Designing a nanobody against human Thy-1

The target is human Thy-1, a cell-surface glycoprotein with a single immunoglobulin-like domain. The site is a patch of loops, with neighbouring strand and helix residues.

Target sequence: QKVTSLTACLVDQSLRLDCRHENTSSSPIQYEFSLTRETKKHVLFGTVGVPEHTYRSRTNFTSKYNMKVLYLSAFTSKDEGTYTCALHHSGHSPPISSQNVTVLRDKLVKC

Starting nanobody: QVQLVESGGGLVQAGGSLRLSCAASGFTTDDYLMNWFRRAPGKEREFVAAIYSYNGATFYTDSVQGRFTISRDHAKNTVSLQMNSLRPEDTAVYYCAANVREDGKTKRYWGQGTRVTVSA

A model of the two together, with the target as the first chain:
């Protein structure tokens, strides 16, 4: 099972992340969205890491058949960096698939 | 410190229901994600359901969606898994787990498990 793309766009002051993936029927998976800034990883949402306090009120999540969507509200230049969507097998295994996107406010397109 | 104790496992006929409970202690904050995993004979542990402590949002693996319900009693620090319409393939040892943010990292704690057997 693979993450096929991760894309970012801006809507009403929120960053929207679209994590598209293959959907297989045979294995349950866990997932995680994170932001890497200045080589430090910040967990945003998911079933693997525990989100940092500062993101808990700012994130909203929706899951669809082949896509996981995360909104990060009140997006500012302080949230610029490389976003990652990762899929994991159950347990503590390293991710089996991931994609990333670098987000800069000046280059972010409208959804 | 963090301790998780499951209860409620047993033998049940297909189509039946069972409610598992997980008593959790040793948390110092609401900085955790509660999970149920299961391990069927001859297989690896697999994710079943999760609930965030801070907002109560729930997540389920596809094979249990609509049949299982994870819930949390905040006052008693317990997490429950209501399992309805049970099938023989739900037979497994069910584990409660907590993902806790400690020292900027996520650490996972496991219970000892409770056995569920679903007979045809």
């Amino acid at each position: 099972q693979k993450v096929t793309s991760l894309t970012a766009c801006l809507v009403d002051q929120s960053l929207r992340l679209d994590c598209r993936h293959e959907n297989t029927s045979s294995s349950p998976i866990q997932y995680e969205f994170s932001l890497t800034r200045e080589t430090k990883k910040h967990v945003l949402f998911g079933t693997v890491g525990v989100p940092e306090h500062t993101y808990r009120s700012r994130t909203n999540f929706t899951s669809k058949y082949n896509m996981k969507v995360l909104y990060l509200s009140a997006f500012t230049s302080k949230d610029e960096g490389t976003y990652t969507c990762a899929l994991h097998h159950s347990g503590h295994s390293p991710p089996i698939s991931s994609q990333n996107v670098t987000v800069l406010r000046d280059k972010l397109v409208k959804c | 410190q963090v301790q998780l104790v499951e209860s409620g496992g047993g033998l049940v006929q297909a189509g039946g229901s069972l409610r598992l409970s997980c008593a959790a202690s040793g948390f110092t904050t609401d900085d955790y994600l509660m999970n149920w995993f299961r391990r069927a004979p001859g297989k690896e542990r697999e994710f079943v359901a999760a609930i965030y402590s801070y907002n109560g949002a729930t997540f389920y693996t596809d094979s249990v969606q609509g049949r299982f319900t994870i819930s949390r009693d905040h006052a008693k620090n317990t997490v429950s898994l209501q399992m309805n319409s049970l099938r023989p393939e739900d037979t497994a040892v069910y584990y409660c787990a907590a993902n806790v943010r400690e020292d900027g990292k996520t650490k996972r704690y496991w219970g000892q498990g409770t056995r569920v057997t679903v007979s045809a």

Numbering is sequential along each chain and follows no antibody scheme. The site centres on the target's largely nonpolar Phe45 to Pro51 stretch, flanked by His53 and Arg56 and by Pro28, Gln30 and the Ser90 to His92 loop. The nanobody's variable loops, CDR1 to CDR3, cover the central stretch and Arg56, while its framework meets target Pro28, Gln30 and Ser90.

All structures and effects on binding described here come from structure prediction, not from experiment. Each mutant carries one or more swaps in the binder and is compared with its parent, the best design so far.

1. Mutant Tyr54Trp, Thr106Tyr; predicted binding is greatly enhanced. In CDR2, Tyr54 rests against target Arg56, whereas the larger tryptophan also covers Val50 and Pro51. In CDR3, Tyr106 keeps threonine's contact with target Gly49 but gives up its hydrogen bond to the Val50 backbone. Burying more nonpolar surface under the indole ring is a plausible source of the gain, although the paired swaps cannot be credited separately. Both are carried forward.

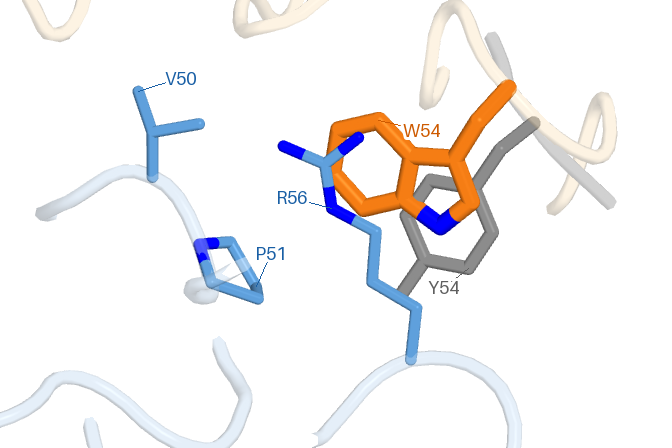
Tyr54Trp, with the old side chain in gray, the new one in orange, and target Val50, Pro51 and Arg56 in blue. These views use one predicted model apiece and draw its polar contacts as dashes; some don't hold up in repeat predictions, and the text doesn't count them.

2. For Leu33Ile, predicted binding is essentially unchanged relative to the parent. In CDR1, leucine only grazes the target's central loop, while isoleucine, branched closer to the backbone, settles against target Thr47 and Val50. Other contacts come and go: binder Phe37 gains target Gln30 but loses Gly91, and binder Asp30 loses a backbone hydrogen bond to target Arg56. The changes appear to cancel, and the parent stays.

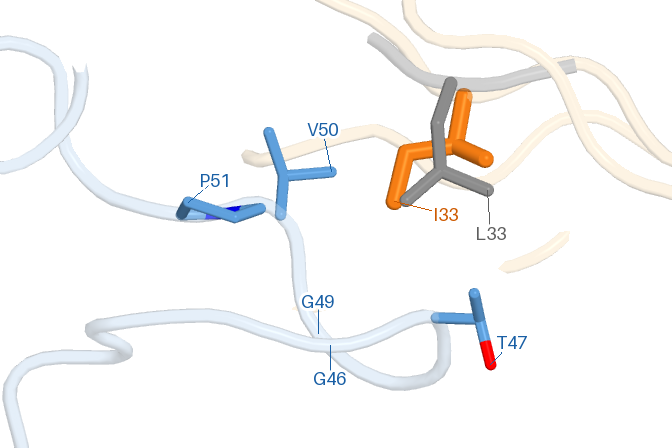
Leu33Ile beside target Gly46, Thr47, Gly49, Val50 and Pro51.

3. With Thr29Phe, Trp54Tyr and Arg101Tyr, the binder is predicted to grip the target far worse. In the parent, Thr29 of CDR1 has no stable partner, Trp54 covers target Val50, Pro51 and Arg56, and Arg101 of CDR3 touches target Val50 and forms a salt bridge with Glu52. The mutant cannot be placed reliably, so its contacts are unknown. The smaller ring at binder position 54 is one possible cause, but no swap is isolated. None is kept.

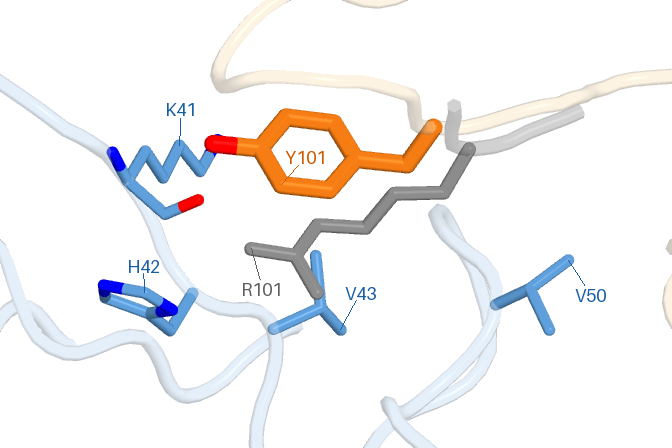
Arg101Tyr with target Lys41, His42, Val43 and Val50, the parent overlaid on the mutant's pose.

4. Once Leu33Tyr and Asn35Ser are in the sequence, affinity is expected to be much lower. Both original CDR1 residues lie just within reach of the target's central loop, with binder Asn35 near target Thr47. No trustworthy arrangement emerges for the mutant. Tyrosine may be too bulky here, or serine may remove support within the binder, but the parent's faint contacts do not settle the matter. The parent is retained.

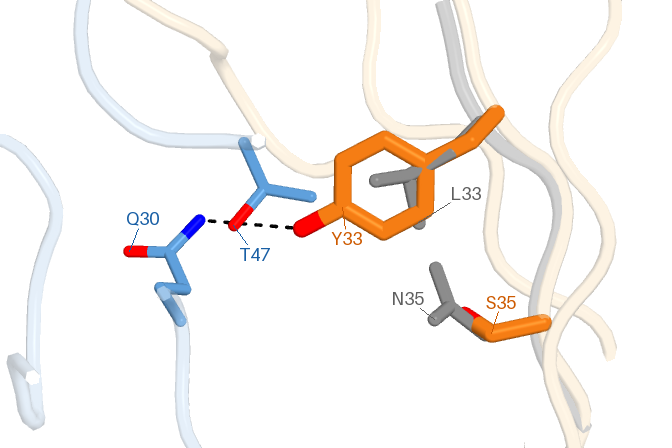
Leu33Tyr and Asn35Ser with target Gln30 and Thr47, the parent overlaid on the mutant's pose.

5. For Asn35Gln, Tyr106Phe and Arg108Phe, computed binding holds about steady. The binder's longer Gln35 reaches target Gln30 with a hydrogen bond, and binder Trp110 gains contact with target His92. In exchange, CDR3 loses the hydrogen bond from Arg108 to the backbone of target Gly91, and both new phenylalanines merely skim the surface. Gains seem to balance losses, and the swaps are set aside.

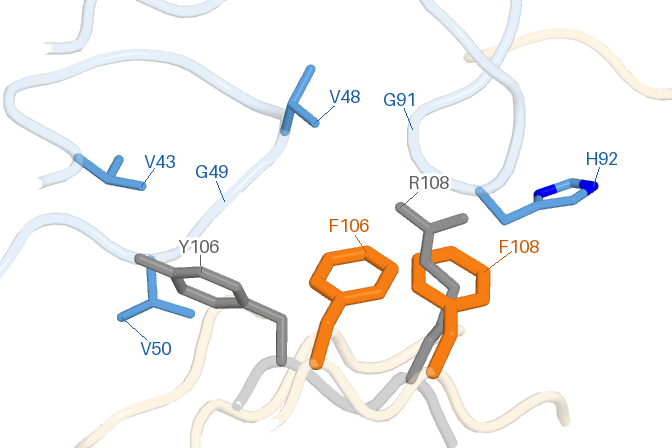
Tyr106Phe and Arg108Phe near target Val48, Gly49, Val50, Gly91 and His92.

6. Mutant Tyr52Val, Val100Leu; predicted binding is sharply diminished. Tyr52 of CDR2 does double duty in the parent, lying against target Phe45 and Pro51 and hydrogen bonding to the Gly46 backbone. Val100 of CDR3 only brushes target Val50. The mutant's position on the target is uncertain. Valine has neither tyrosine's ring nor its hydroxyl, which makes Tyr52Val the likelier cause, though Val100Leu may contribute. Neither goes forward.

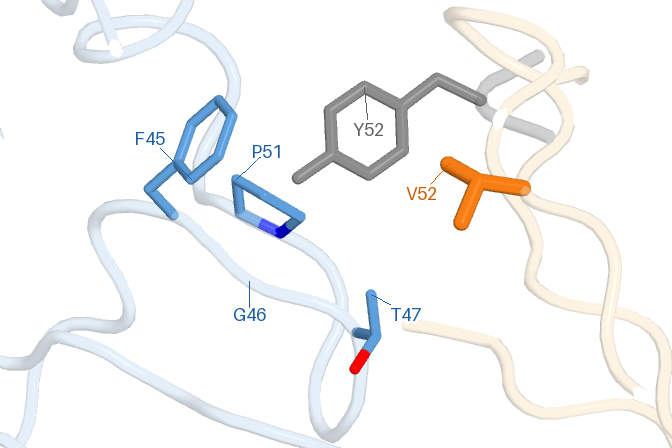
Tyr52Val beside target Phe45, Gly46, Thr47 and Pro51.

7. For Trp54Asn and Arg108Tyr, modelled binding deteriorates severely relative to the parent. The swaps remove the indole that covers target Val50, Pro51 and Arg56, along with the arginine that bonds to the backbone of target Gly91. No dependable complex is available to show what replaces them. A small, polar asparagine is probably a poor cover for nonpolar surface, but either swap could be responsible. The parent stays.

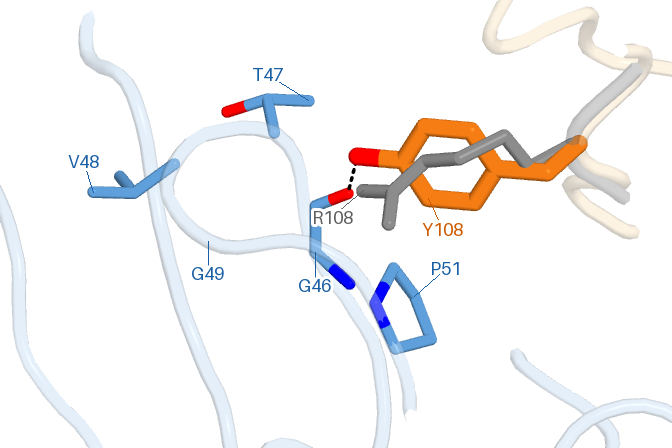
Arg108Tyr with target Gly46 to Gly49 and Pro51, the parent overlaid on the mutant's pose.

8. With Tyr32Val, Arg101Tyr and Tyr106Asp, the binder is predicted to grip slightly better. Binder Asp106 keeps the contact with target Gly49 and adds a hydrogen bond to the Val50 backbone. Tyr101 gives up arginine's salt bridge to target Glu52, and CDR1 position 32 loses its faint touch on target Val50. Elsewhere, binder Leu33, Phe37 and Thr61 pick up target Thr47, Gln30 and Pro28, respectively. The salt bridge thus appears dispensable in this setting. This mutant becomes the parent.

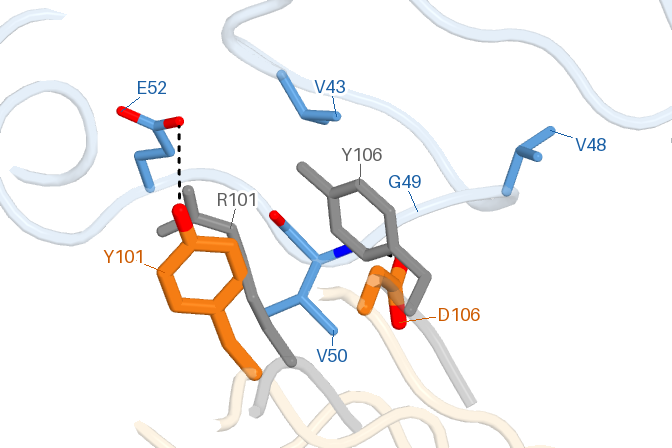
Tyr106Asp and Arg101Tyr near target Val43, Val48, Gly49, Val50 and Glu52.

9. Once Tyr52Val and Asn99Tyr are in place, expected affinity is far lower. In the parent, both original residues hydrogen bond to the target's backbone, Tyr52 at Gly46 and Asn99 of CDR3 at Val48. The mutant has no well-defined docking. Losing the ring that meets target Phe45 and Pro51 probably hurts, and a bulky residue at binder position 99 may add crowding. Both swaps are dropped.

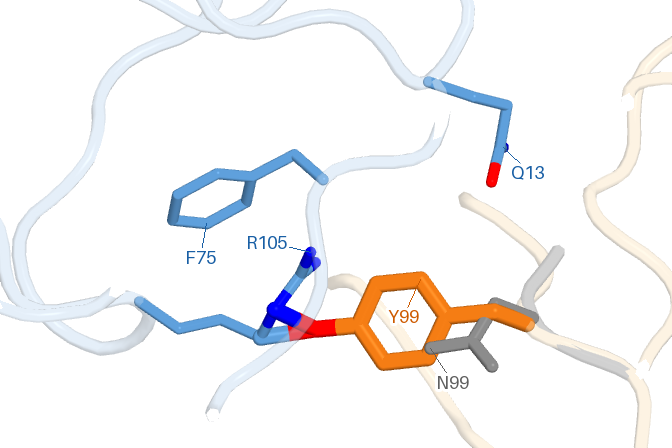
Asn99Tyr with target Gln13, Phe75 and Arg105, the parent overlaid on the mutant's pose.

10. For Phe59His, predicted binding is much lower. Histidine preserves this CDR2 position's contacts with target Phe45 and Thr47, and even adds a hydrogen bond to target Tyr31. However, the binder's framework residue Phe37 loses target Gln30, Ser90 and Gly91. The more polar ring may suit this patch less well and shift how the binder sits, so a new hydrogen bond need not be a net gain. Phenylalanine stays.

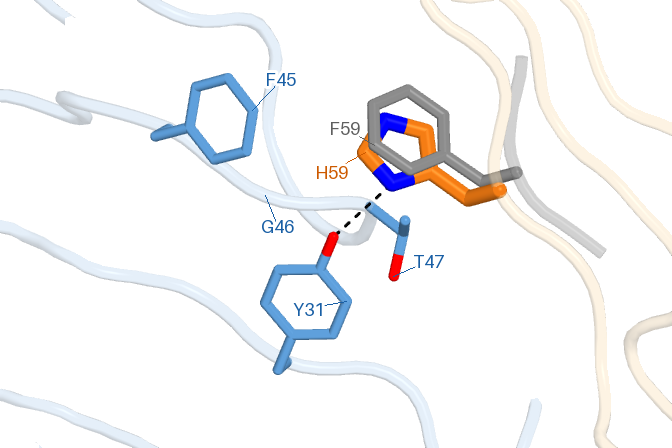
Phe59His beside target Tyr31, Phe45, Gly46 and Thr47.

11. Mutant Asp106Tyr; predicted binding is slightly enhanced. Aspartate touches target Gly49 and bonds to the Val50 backbone, whereas tyrosine lies against Val50 and hydrogen bonds to target Arg56. Binder Leu33 and Asn99 also close in on Val50, though Asn99 loses its bond to the backbone of target Val48. Better burial of Val50 and the link to Arg56 plausibly outweigh the lost bonds. This new parent differs from mutant 1 only by Tyr32Val and Arg101Tyr, so that pair appears modestly helpful.

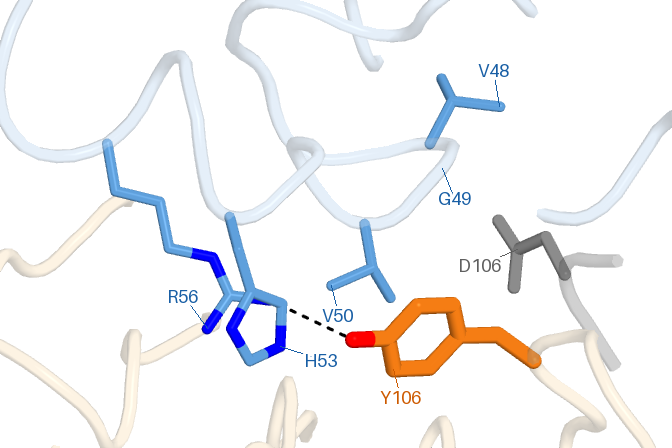
Asp106Tyr beside target Val48, Gly49, Val50, His53 and Arg56.

12. For Tyr52Leu, computed binding deteriorates greatly relative to the parent. The mutant finds no reliable placement, and here a single swap is responsible. Leucine is hydrophobic, but it offers no flat ring to target Phe45 and Pro51 and no hydroxyl to the Gly46 backbone. As the valine mutants also suggest, nonpolar character alone seems insufficient at this position. Tyrosine is kept.

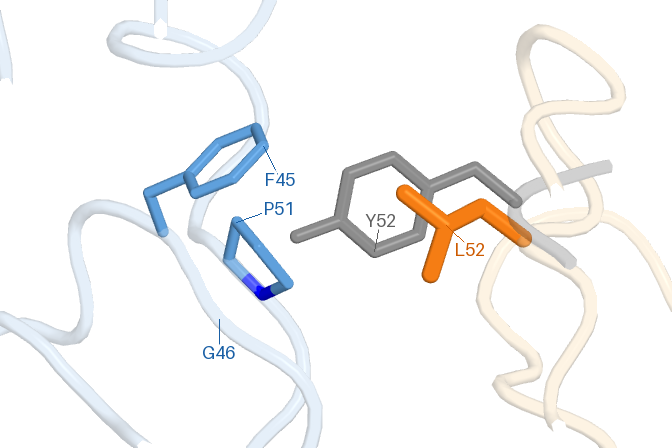
Tyr52Leu beside target Phe45, Gly46 and Pro51.

13. With Ala57Arg, Asn99Thr and Arg108Ala, the modelled grip is about the same. In CDR2, Ala57 has no lasting contact, while arginine reaches target Phe45 and bonds to the backbone of target Phe61. Binder Thr99 meets target Val50 as asparagine does, and trimming binder Arg108 removes only glancing contacts. Binder Tyr106, however, loses its bond to target Arg56, which may offset the additions. The parent is unchanged.

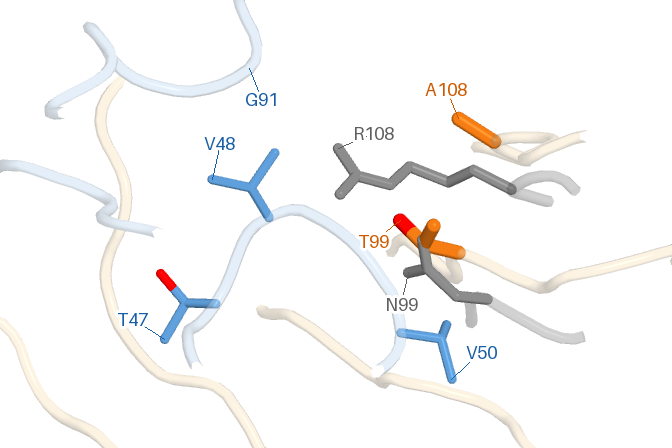
Asn99Thr and Arg108Ala near target Thr47, Val48, Val50 and Gly91.

14. Once Ser53Ala, Trp54Tyr and Tyr106Thr are introduced, predicted affinity is far lower. Ser53 of CDR2 has no consistent target partner in the parent, but Trp54 and Tyr106 both engage target Val50 and Arg56. The mutant's structure on the target is too uncertain to interpret. Shrinking both aromatic residues probably uncovers that patch, although the alanine could also affect loop shape. The swaps are discarded.

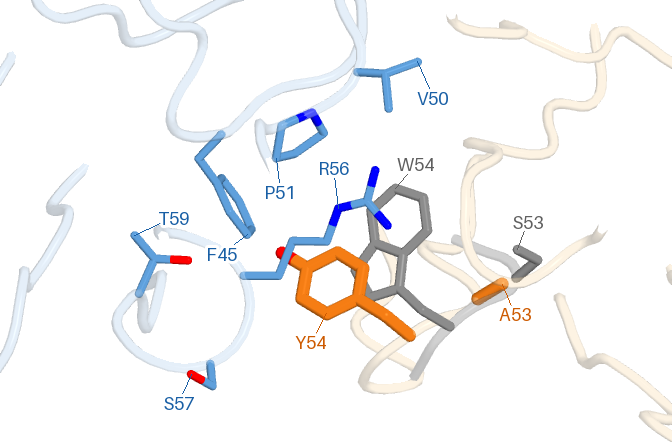
Trp54Tyr and Ser53Ala near target Phe45, Val50, Pro51 and Arg56.

15. For Trp54Tyr, Ala57Arg and Tyr106Thr, computed binding is much lower. Binder Tyr54 holds target Arg56 but no longer covers Val50 and Pro51. Binder Thr106 and Asn99 bond to the target's backbone at Val50 and Val48, and Arg57 meets target Phe45. Meanwhile, binder Leu33 and Asn99 withdraw from Val50, and Tyr52 from Phe45. Since Ala57Arg is tolerated in mutant 13, the returns to starting residues are the likelier cause, with backbone bonds apparently a poor trade for nonpolar contact. The parent stays.

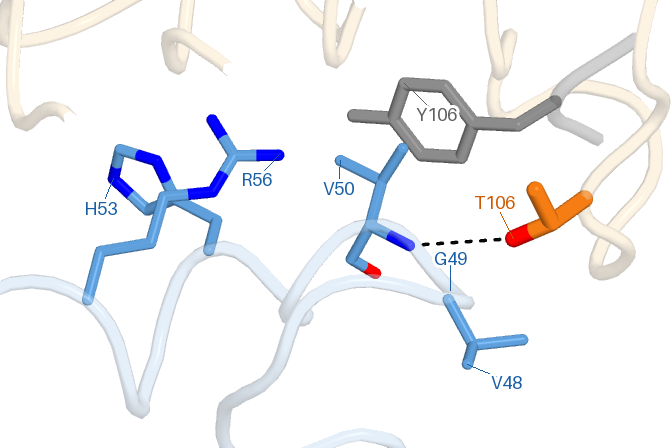
Tyr106Thr beside target Val48, Gly49, Val50, His53 and Arg56.

16. Mutant Tyr106Phe; predicted binding is diminished. Without its hydroxyl, the ring has no hydrogen bond to target Arg56 and moves from target Val50 to Gly49. Binder Leu33 and Asn99 also lose Val50, although Asn99 regains its bond to the backbone of target Val48. The hydroxyl seems to hold this cluster in place. In mutant 5 the same swap accompanies little change, perhaps because that parent's tyrosine has no such bond to lose. Tyrosine is retained.

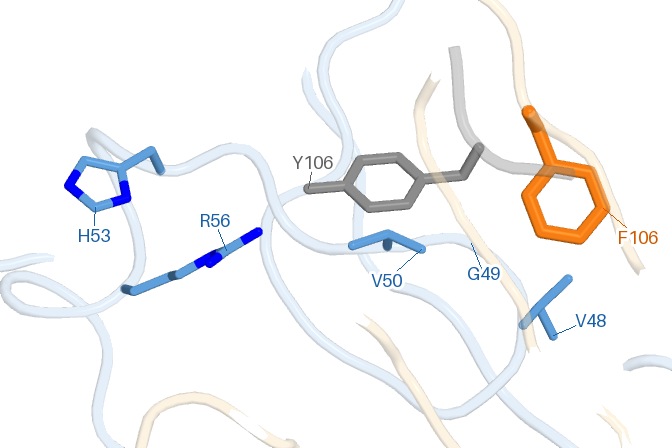
Tyr106Phe beside target Val48, Gly49, Val50, His53 and Arg56.

The best design overall is mutant 11, which carries Tyr32Val, Tyr54Trp, Arg101Tyr and Thr106Tyr. It is predicted to bind far better than the starting nanobody, and its interface is modelled with confidence.

Final sequence: QVQLVESGGGLVQAGGSLRLSCAASGFTTDDVLMNWFRRAPGKEREFVAAIYSWNGATFYTDSVQGRFTISRDHAKNTVSLQMNSLRPEDTAVYYCAANVYEDGKYKRYWGQGTRVTVSA

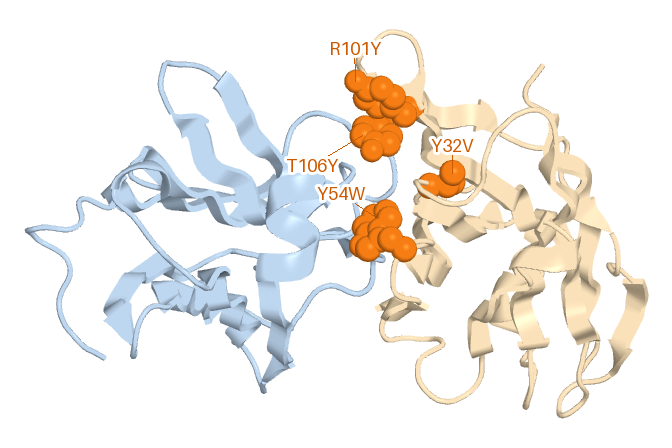
The final complex, with Thy-1 in pale blue, the binder in pale orange and the side chains that differ from the start as orange spheres.

The predictions favor a binder that covers the target's Phe45 to Pro51 stretch with aromatic side chains. Binder position 52 calls for tyrosine, which pairs a ring with a hydrogen bond to the target's backbone, and position 59 prefers phenylalanine to histidine. At binder position 106, tyrosine linking target Val50 and Arg56 does slightly better than aspartate and plainly better than phenylalanine. Tryptophan appears favored at position 54, since every mutant that removes it fares far worse, though it is never swapped alone. Around this core, binder Asp31 supplies a negative charge for target Arg56, position 33 accepts leucine or isoleucine, and framework Phe37 and Phe47 rest on target Gln30 and Ser90.

The binder's arginines at 101 and 108 look replaceable. What the predictions discourage is shrinking the central aromatic residues, or giving up nonpolar contact around target Phe45, Val50 and Pro51 in return for extra hydrogen bonds.